# An antibody Fv against a universal stress protein

The target is a universal stress protein from an Acidimicrobiales bacterium, and the sequence shown may be one domain of it. Its binding site combines loops, helices and strands, with charged side chains set among nonpolar patches. The binder is an antibody Fv, numbered sequentially along VH and along VL. Every structure here, and every gain, loss or tie, is a computed estimate and not a measurement.

Target sequence: MYKQIVVGYDGSDRALRAVEEAREMANAFGARMHVVTAIRKNEIHTFGTGSDRRVMTDAEIAHGQLDELSRDMGHVDVSTAVVEGTPAAQLVKEAKTVDADVIVVGNKNVQGLSSVLGSVAKDVAHSAPCAVLIAKTA

Starting design: VH: EVQLVESGGGLVQPGGSLRLSCAASGFTISSSHMDWVRQAPGKGLEWVADVHLPFDNKIYNQRFKGRFTLSVDRSKNTLYLQMNSLRAEDTAVYYCARDEFWDSNLDYWGQGTLVTVSS VL: DIQMTQSPSSLSASVGDRVTITCKASQDVLYSLAWYQQKPGKAPKLLIYSADNLETGVPSRFSGSGSGTDFTLTISSLQPEDFATYYCQQNWDGLFTFGQGTKVEIK

Here is the predicted structure of the unmutated complex.
């Protein structure tokens, strides 16, 4: 029985569909969700001028977007992580960290009648410590 | 169909500046990674910079040490590369490319725009 | 920084030949390795991603193999349109690093 679900989120509409799939699955099993965003570099950004000046890191910006996302999850218990590195490596690492039962990843958009696995889905499926579910996001 | 069209290349003197544009169609760049890759005449490919637009996460090849800056106009679906303090070794064809972050590859490329830096 | 070294730098082959190009990473890059084809005056074209996945529309005579530090691009039966320069590229560390290229020429 699934109790801990990991899903990747990169801010795209396709990733949002994968998150919705994971949410429905979490609802059905009474599982927790762990939503993971990978960023390449965590840099500092300055907004505004004078007294309106604000300073945020890339990680803080991504966390803000994940916090918004998590508010739409209903009764599902959601945790989030912003990690630096490649998506596949970080999804696998986070899955080990939270003792995940399944990693949910999206498929590559296809032309014609079939879907193919993207690089992240393939790398995750090869290295995952648990089950991998390919969400149809195209 | 996905299309990337670079523009803004040309002849510029050493120490000069130039802004390259990459107009995208067939997809919304706001949901993507976008990259610049250059190629000097007769040489190999060299990565310049990448931006992950959903989180505005930018990374640059350290070889350019702050001389090059990415920016984006989301309303025009256009990526820019501001190049300052240009040197002769910056002479190259500059390509704009799409990086599907979850795929870790450059699946669509523009035709390139030539930048020539000479006195 | 991760360095990518291709071998050979160039090769000459005839139509129908089996061609093998290797790419070695200075550090483990898992499966985060792509291959590109570039013809003179044209932009690069993605052939292989994630070490061994064929990009849509790429002929099945192209194949990729390897993981970690050692990767191979194979053309099983070289065609006239395959005379080009080939590049490998890693993205495991979030930086794109290209190999120096391998030029495949008509014998």
């Amino acid at each position: 029985m699934y109790k801990q679900i990991v899903v990747g989120y990169d801010g795209s509409d396709r990733a949002l569909r994968a998150v919705e799939e994971a949410r429905e699955m979490a609802n059905a099993f009474g599982a927790r969700m762990h939503v993971v965003t990978a960023i390449r570099k965590n840099e500092i950004h300055t907004f505004g001028t004078g007294s309106d000046r604000r300073v945020m890191t890339d990680a803080e910006i991504a966390h803000g977007q994940l916090d918004e996302l998590s508010r739409d999850m209903g009764h599902v218990d959601v945790s989030t992580a912003v990690v630096e590195g490649t998506p596949a490596a970080q999804l696998v690492k986070e899955a080990k960290t939270v003792d995940a039962d399944v990693i949910v990843v999206g498929n590559k958009n296809v032309q014609g009648l079939s879907s193919v696995l993207g690089s992240v889905a393939k790398d995750v499926a090869h290295s995952a410590p648990c089950a991998v579910l390919i969400a149809k996001t195209a | 169909e996905v299309q990337l069209v670079e523009s803004g290349g040309g002849l510029v003197q050493p120490g000069g500046s130039l802004r390259l544009s990459c107009a995208a169609s067939g997809f919304t760049i706001s949901s993507s990674h976008m990259d610049w890759v250059r190629q000097a005449p007769g040489k190999g490919l060299e990565w310049v910079a990448d931006v992950h637009l959903p989180f505005d996460n930018k990374i640059y090849n350290q070889r350019f040490k702050g001389r090059f800056t990415l920016s984006v106009d989301r309303s025009k679906n256009t990526l820019y590369l501001q190049m300052n303090s240009l040197r002769a070794e910056d002479t190259a064809v500059y390509y704009c490319a799409r990086d599907e972050f979850w795929d870790s590859n450059l699946d669509y490329w523009g035709q390139g725009t030539l930048v020539t830096v000479s006195s | 920084d991760i360095q990518m070294t291709q071998s050979p730098s160039s090769l000459s082959a005839s139509v129908g030949d089996r061609v093998t190009i290797t790419c070695k990473a200075s550090q483990d890059v898992l499966y985060s390795l792509a291959w590109y084809q570039q013809k003179p005056g044209k932009a690069p074209k993605l052939l292989i991603y994630s070490a061994d996945n064929l990009e849509t529309g790429v002929p099945s005579r192209f194949s990729g193999s390897g993981s970690g530090t050692d990767f191979t691009l194979t053309i099983s039966s070289l065609q006239p349109e395959d005379f080009a320069t080939y590049y490998c590229q890693q993205n495991w560390d979030g930086l794109f690093t290209f190999g120096q290229g391998t030029k495949v020429e008509i014998k």

In the starting model, VH CDR-H2 lies over target D10, G11, T37, A62 and Q65, while VH D50 and D99 form salt bridges with target R40. CDR-H3 reaches target P87, S119 and V120. VL meets target K108 and the helical stretch around K122. Each variant makes one change to the best design so far and is compared with it.

## CDR-L2, CDR-H2 and CDR-L1

VL N53L, in CDR-L2, is computed to be about neutral. The asparagine hydrogen bonds to target K122, which leucine's side chain cannot do, and the leucine's position is uncertain. The bond appears dispensable here, perhaps because neighboring VL D52 also engages that lysine. The starting design remains the best so far.

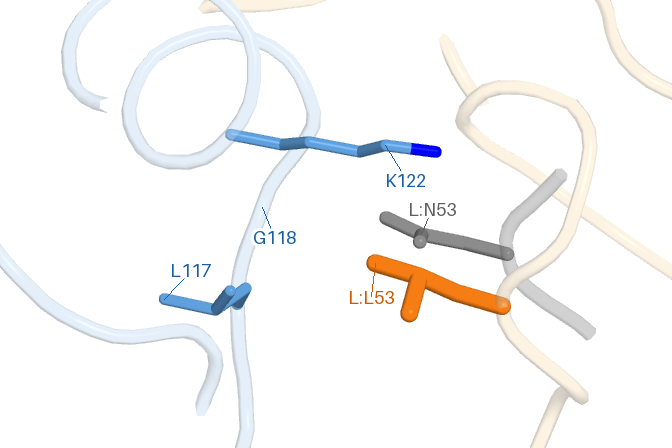
VL N53L near target L117, G118 and K122, with the old side chain in gray, the new one in orange and target residues in blue. The close-ups each come from a single predicted structure, whose polar contacts are dashed; the text follows the consensus of the predictions, so the two can differ.

VH I59H, in CDR-H2, is favored by the calculation. Isoleucine packs against target R40, whereas histidine only grazes target K41, E43 and D58. Elsewhere, VH D103 gains packing on target G118 and VL W92 on target T86, while VH P54 loses its backbone hydrogen bond to target Q65 and VH N57 loses its bonds to the backbone of target R40 and K41. A polar ring may suit these charged surroundings better than a hydrocarbon, though such light contacts do not fully explain the gain. H59 is carried forward.

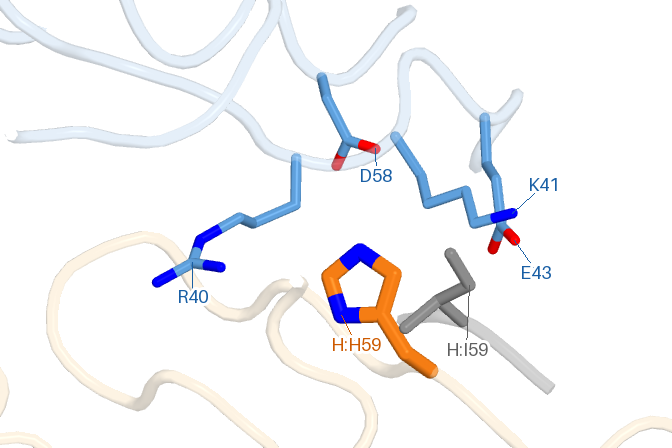
VH I59H with target R40, K41, E43 and D58.

The predicted effect of VL L30P, in CDR-L1, is negative. Leucine rests against target D123, and proline hardly reaches it. The packing recently gained on target G118 and T86 disappears, as does that of VH F55 on target G11, although the earlier hydrogen bonds of VH P54 and N57 return. Proline's shorter reach and constrained backbone may alter how the Fv sits. L30 stays.

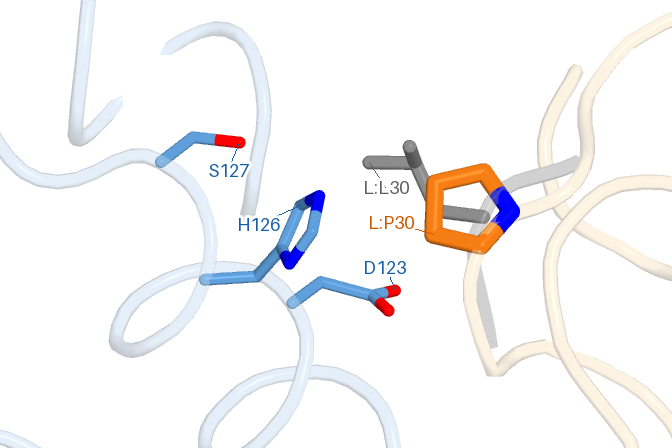
VL L30P beside target D123, H126 and S127.

## Contacts with target D13, K122 and D10

VH S31A, in CDR-H1, underperforms in silico. Serine hydrogen bonds to target D13, and alanine lacks the hydroxyl for that role. The alanine cannot be placed reliably, so loss of the bond is a likely explanation but not a demonstrated one. Serine is retained.

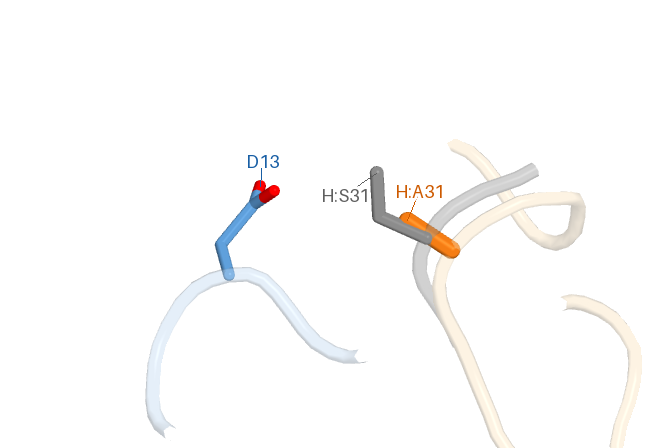
VH S31A next to target D13.

VL D52N, in CDR-L2, is strongly disfavored by the calculation. Aspartate forms a salt bridge with target K122. Asparagine has nearly the same shape but no charge, and the model leaves its position unresolved. Set beside the neutral result at VL 53, this suggests that charge pairing with K122 matters more at this stage than an uncharged hydrogen bond. D52 is kept.

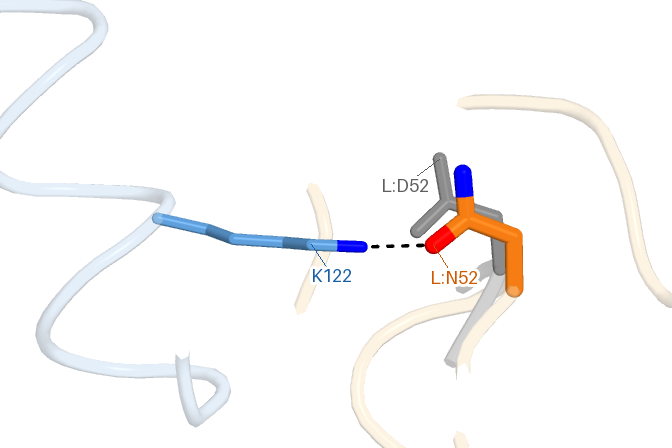
VL D52N and target K122.

VH F55L, in CDR-H2, is computed to be unfavorable. Phenylalanine covers a broad patch formed by target D10, G11, T37, I61, A62 and Q65. Leucine has no dependable placement there. It is still hydrophobic, but a smaller, branched side chain probably cannot cover the same surface as a flat ring. The design keeps F55.

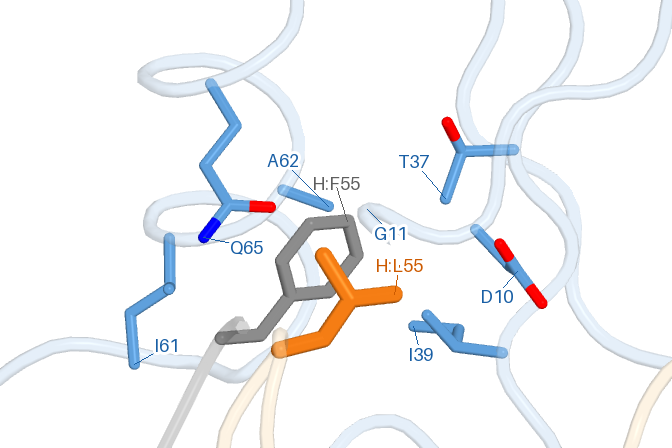
VH F55L among target D10, G11, T37, I39, I61, A62 and Q65.

## CDR-L3 and CDR-H2

VL L95Y, in CDR-L3, outperforms the best design so far by a wide margin in silico. Leucine makes no consistent contact with the target, while tyrosine packs against target K41 and hydrogen bonds to target E43. VH D50 also gains a salt bridge with K41, and VH H59 now packs on both target residues. In exchange, VL L30, Y31 and S32 give up contacts with target D123. Tyrosine seems well matched to this loop, since its ring can lie along the lysine's hydrocarbon stem while its hydroxyl meets the glutamate. Y95 joins H59 in the design.

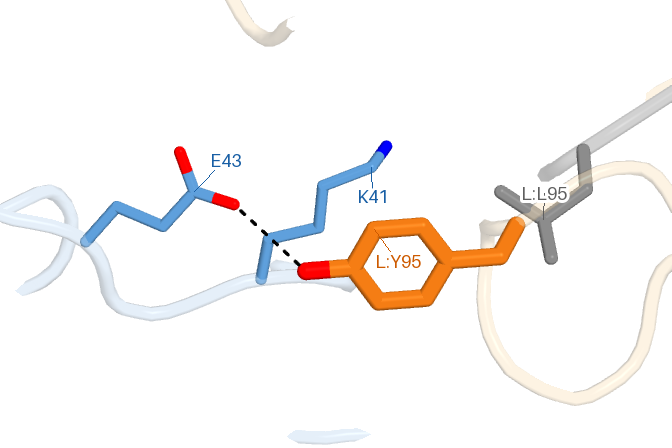
VL L95Y with target K41 and E43.

For VH N57F, in CDR-H2, the predicted effect is negative. Asparagine hydrogen bonds to target D58, and phenylalanine replaces that bond with packing on target I39, D58 and I61. Meanwhile, VH F55 loses contact with I61, and target K41 loses its salt bridge to VH D50 and its hydrogen bond to the backbone of VL G94. The added bulk appears to disturb neighboring interactions while putting a nonpolar ring against a carboxylate. N57 remains.

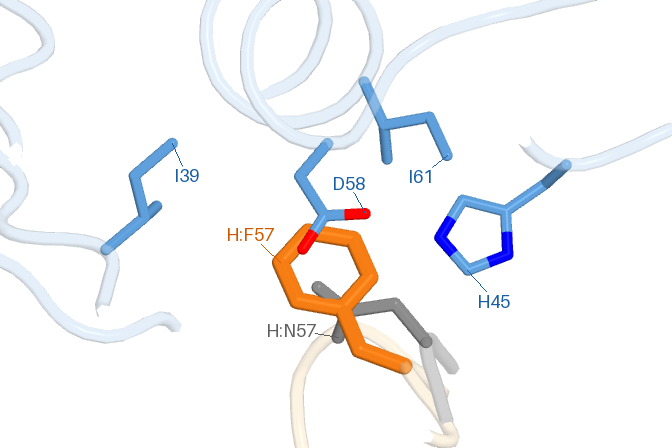
VH N57F near target I39, H45, D58 and I61.

The calculation heavily disfavors VH H52N, also in CDR-H2. Histidine both packs on target D10 and hydrogen bonds to its backbone, whereas the shorter asparagine makes only faint contact. VH H33 picks up a hydrogen bond to D10, and VH D99 and VL F96 gain contacts with target R40. However, VH W102 loses its bond to D10, VH D103 its bond to the backbone of target S119, and VH F55 its packing on target I61. Polarity alone seems insufficient without histidine's reach and ring, and H52 is retained.

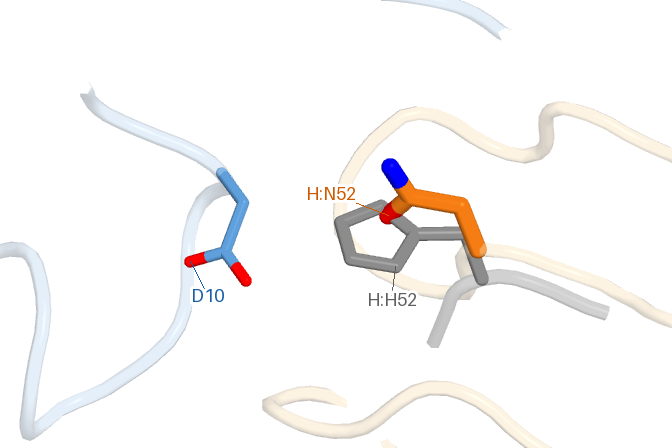
VH H52N beside target D10.

VH F55Y, in the same loop, is computed to be highly unfavorable. Tyrosine preserves the packing on target D10, G11, I61 and Q65 but loses phenylalanine's contacts with target T37 and A62. Hydrogen bonds to target R40 from VH S104 and the backbone of VL N91 also disappear, while VH F101 gains packing on target P87. The patch may have no room or partner for the added hydroxyl. Together with the leucine result, this points to a need for both the right shape and a nonpolar tip, so F55 stays.

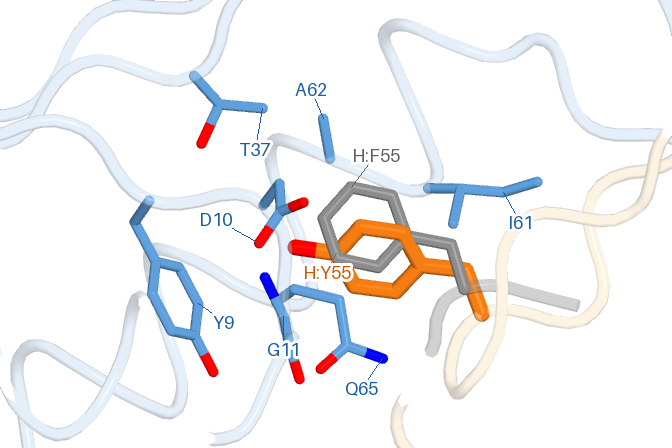
VH F55Y with target Y9, D10, G11, T37, I61, A62 and Q65.

## CDR-H3 and CDR-L3

VH F101E, in CDR-H3, has a large positive predicted effect. Phenylalanine packs on target D10. Glutamate instead lies against target G118 and V120 and hydrogen bonds to the V120 backbone. Its neighbors adjust as well: VH E100 gains a salt bridge with target K108, and VH W102 leaves target G8 and Y9 and gains packing on I39 and R40. VH S31 loses a hydrogen bond to target D13, though the resulting design has one to that residue's backbone.

Backbone NH groups near the start of a helix are good partners for a carboxylate, and target R14 and K108 supply positive charge nearby. That setting plausibly favors glutamate, although the rearranged loop may share the credit. E101 is carried forward with H59 and Y95.

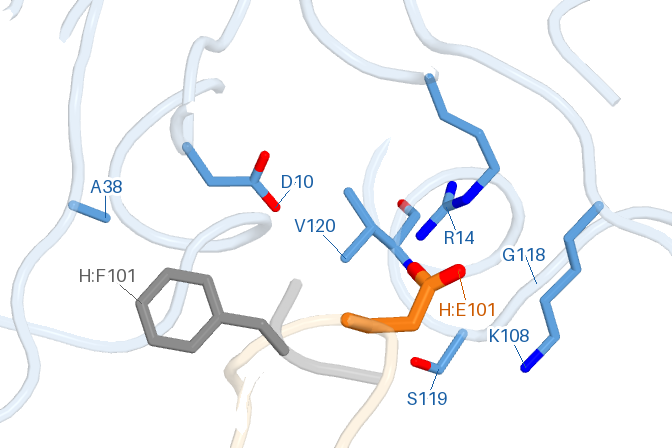
VH F101E among target D10, R14, A38, K108, G118, S119 and V120.

VL G94Y, in CDR-L3, underperforms badly in silico. Glycine hydrogen bonds through its backbone to target K41. Tyrosine packs on target I39, R40 and K41 and bonds to the R40 backbone, but K41 loses its packing with VH W47 and H59 and its salt bridge with VH D50. Glycine probably leaves the space that lets this lysine settle between VH and VL, and the new contacts do not compensate. G94 is kept.

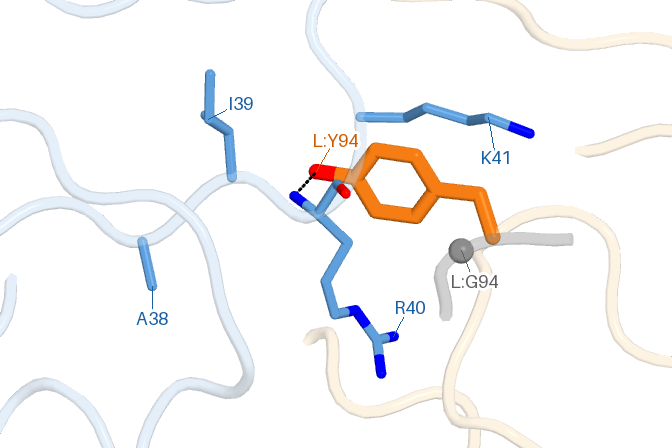
VL G94Y near target A38, I39, R40 and K41.

VH E101K, a charge reversal in CDR-H3, is strongly disfavored. Glutamate's packing on target G118 and V120 and its bond to the V120 backbone vanish, and lysine finds no lasting contact. VH W102 gains contacts with target D10 and P87, but VH W47 loses target K41 and VH H59 loses its packing on target D58. Neither lysine nor the original phenylalanine has a side chain that can accept a hydrogen bond from a backbone NH, and lysine may also be repelled by target R14 and K108. E101 remains.

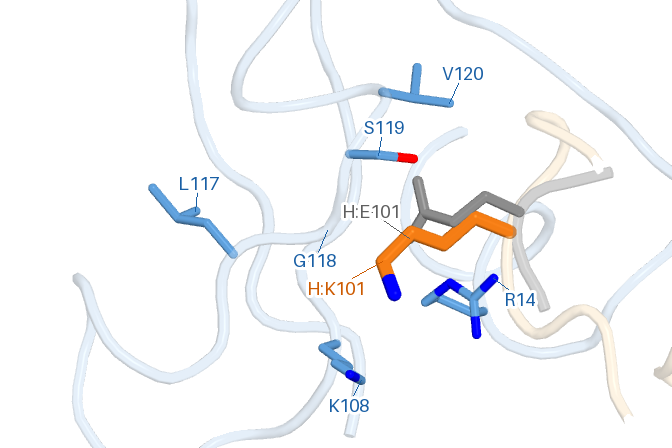
VH E101K with target R14, K108, L117, G118, S119 and V120.

The predicted effect of VL Y95F, in CDR-L3, is sharply negative. Tyrosine packs on target K41 and E43 and hydrogen bonds to E43. Without the hydroxyl, the binder shifts its pose and the ring lands on target R40. VH W47 loses its packing on K41, and VH W102 loses target I39 and R40. Since both leucine and phenylalanine fall well short of tyrosine, the hydroxyl probably helps fix the binder's orientation. Y95 stays.

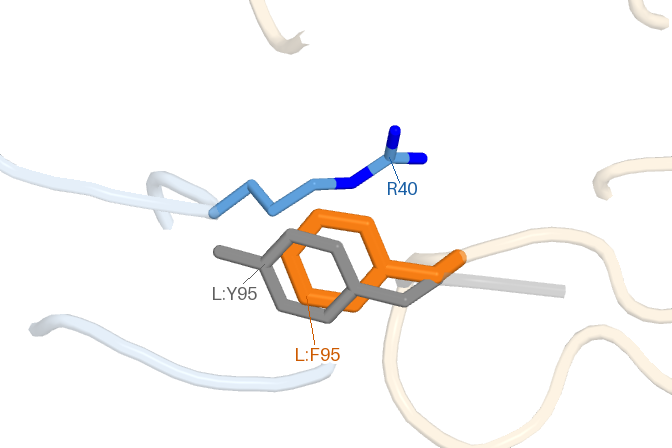
VL Y95F beside target R40, with the old binder laid onto the new pose.

## CDR-H2 and the VL framework

VH F55N, in CDR-H2, is computed to be very unfavorable. Phenylalanine now packs on target D10, T37, I61, A62 and Q65, while asparagine only brushes D10 and Q65. VH P54 gains contact with target S12, but VH S31 and E101 lose their hydrogen bonds to the backbone of target D13 and V120, respectively. A small polar side chain presumably leaves the patch uncovered, consistent with the preference for an unsubstituted ring. F55 is retained.

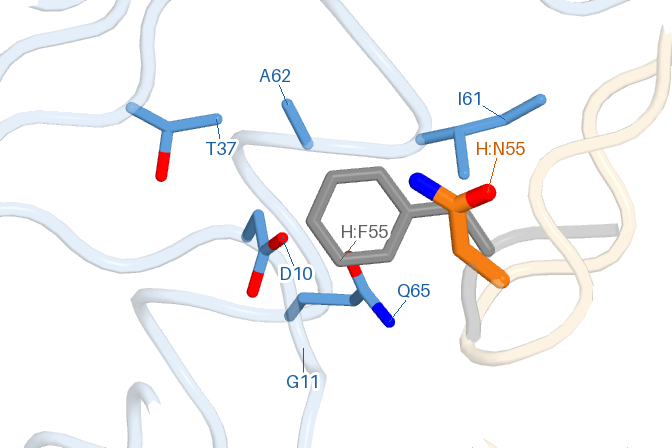
VH F55N with target D10, G11, T37, I61, A62 and Q65.

VL Y49I, in the framework just before CDR-L2, underperforms by a large margin in silico. Tyrosine packs on target S119 and hydrogen bonds to target K122, and isoleucine keeps only the packing. VH E100 also loses its salt bridge with target K108, and VH H59 its packing on target D58. New contacts from VH D103 to target V120 and VH N105 to S119 do not offset this. Tyrosine's length and hydroxyl both may matter, as this variant removes them together. Y49 is kept.

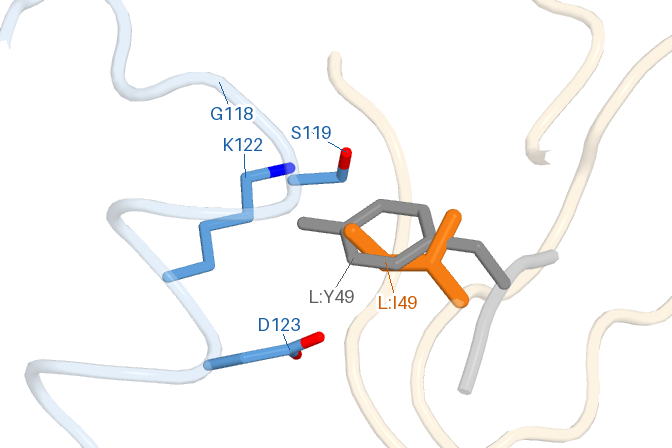
VL Y49I near target G118, S119, K122 and D123.

## The resulting interface

The best design overall carries VH I59H, VH F101E and VL L95Y. The calculation favors it strongly over the start and models its interface with confidence, though actual binding is unknown.

Final design: VH: EVQLVESGGGLVQPGGSLRLSCAASGFTISSSHMDWVRQAPGKGLEWVADVHLPFDNKHYNQRFKGRFTLSVDRSKNTLYLQMNSLRAEDTAVYYCARDEEWDSNLDYWGQGTLVTVSS VL: DIQMTQSPSSLSASVGDRVTITCKASQDVLYSLAWYQQKPGKAPKLLIYSADNLETGVPSRFSGSGSGTDFTLTISSLQPEDFATYYCQQNWDGYFTFGQGTKVEIK

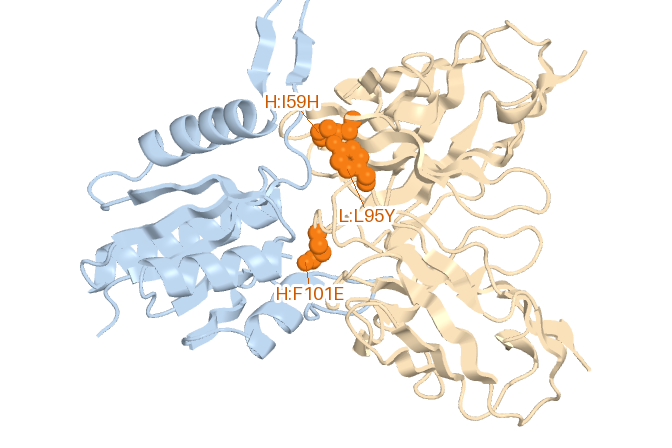
The whole final complex, with the target in pale blue, the binder in pale orange and the side chains that differ from the start as orange spheres.

## What the predictions favor at this site

Around target K41 and E43, the predictions favor tyrosine at VL 95, with its hydroxyl available to E43, histidine at VH 59, and glycine at VL 94 to leave room for the lysine. VH W47 and D50 complete this cluster, and VH W102, D103 and S104 engage adjacent target R40, though these residues were not varied.

On the patch around target D10, they favor phenylalanine at VH 55 over leucine, tyrosine or asparagine, and histidine at VH 52. Small polar side chains suit the flanking acids, with VH N57 at target D58 and VH S31 at target D13.

Near target G118 and V120, they favor glutamate at VH 101, beside VH E100, which pairs with target R14 and K108. At target K122, they favor the tyrosine at VL 49. Aspartate at VL 52 is also worth keeping, although it was tested in an earlier design and its salt bridge is not among the final contacts. VL 53 tolerates leucine in the starting design, but its asparagine bonds to target D123 in the final one, so that tolerance may not carry over.

The predictions argue against positive charge at VH 101, proline at VL 30, removal of the hydroxyl at VL 95, and bulky rings at VH 57 or VL 94. Those rings add contacts of their own, but at the cost of the interactions that hold target K41.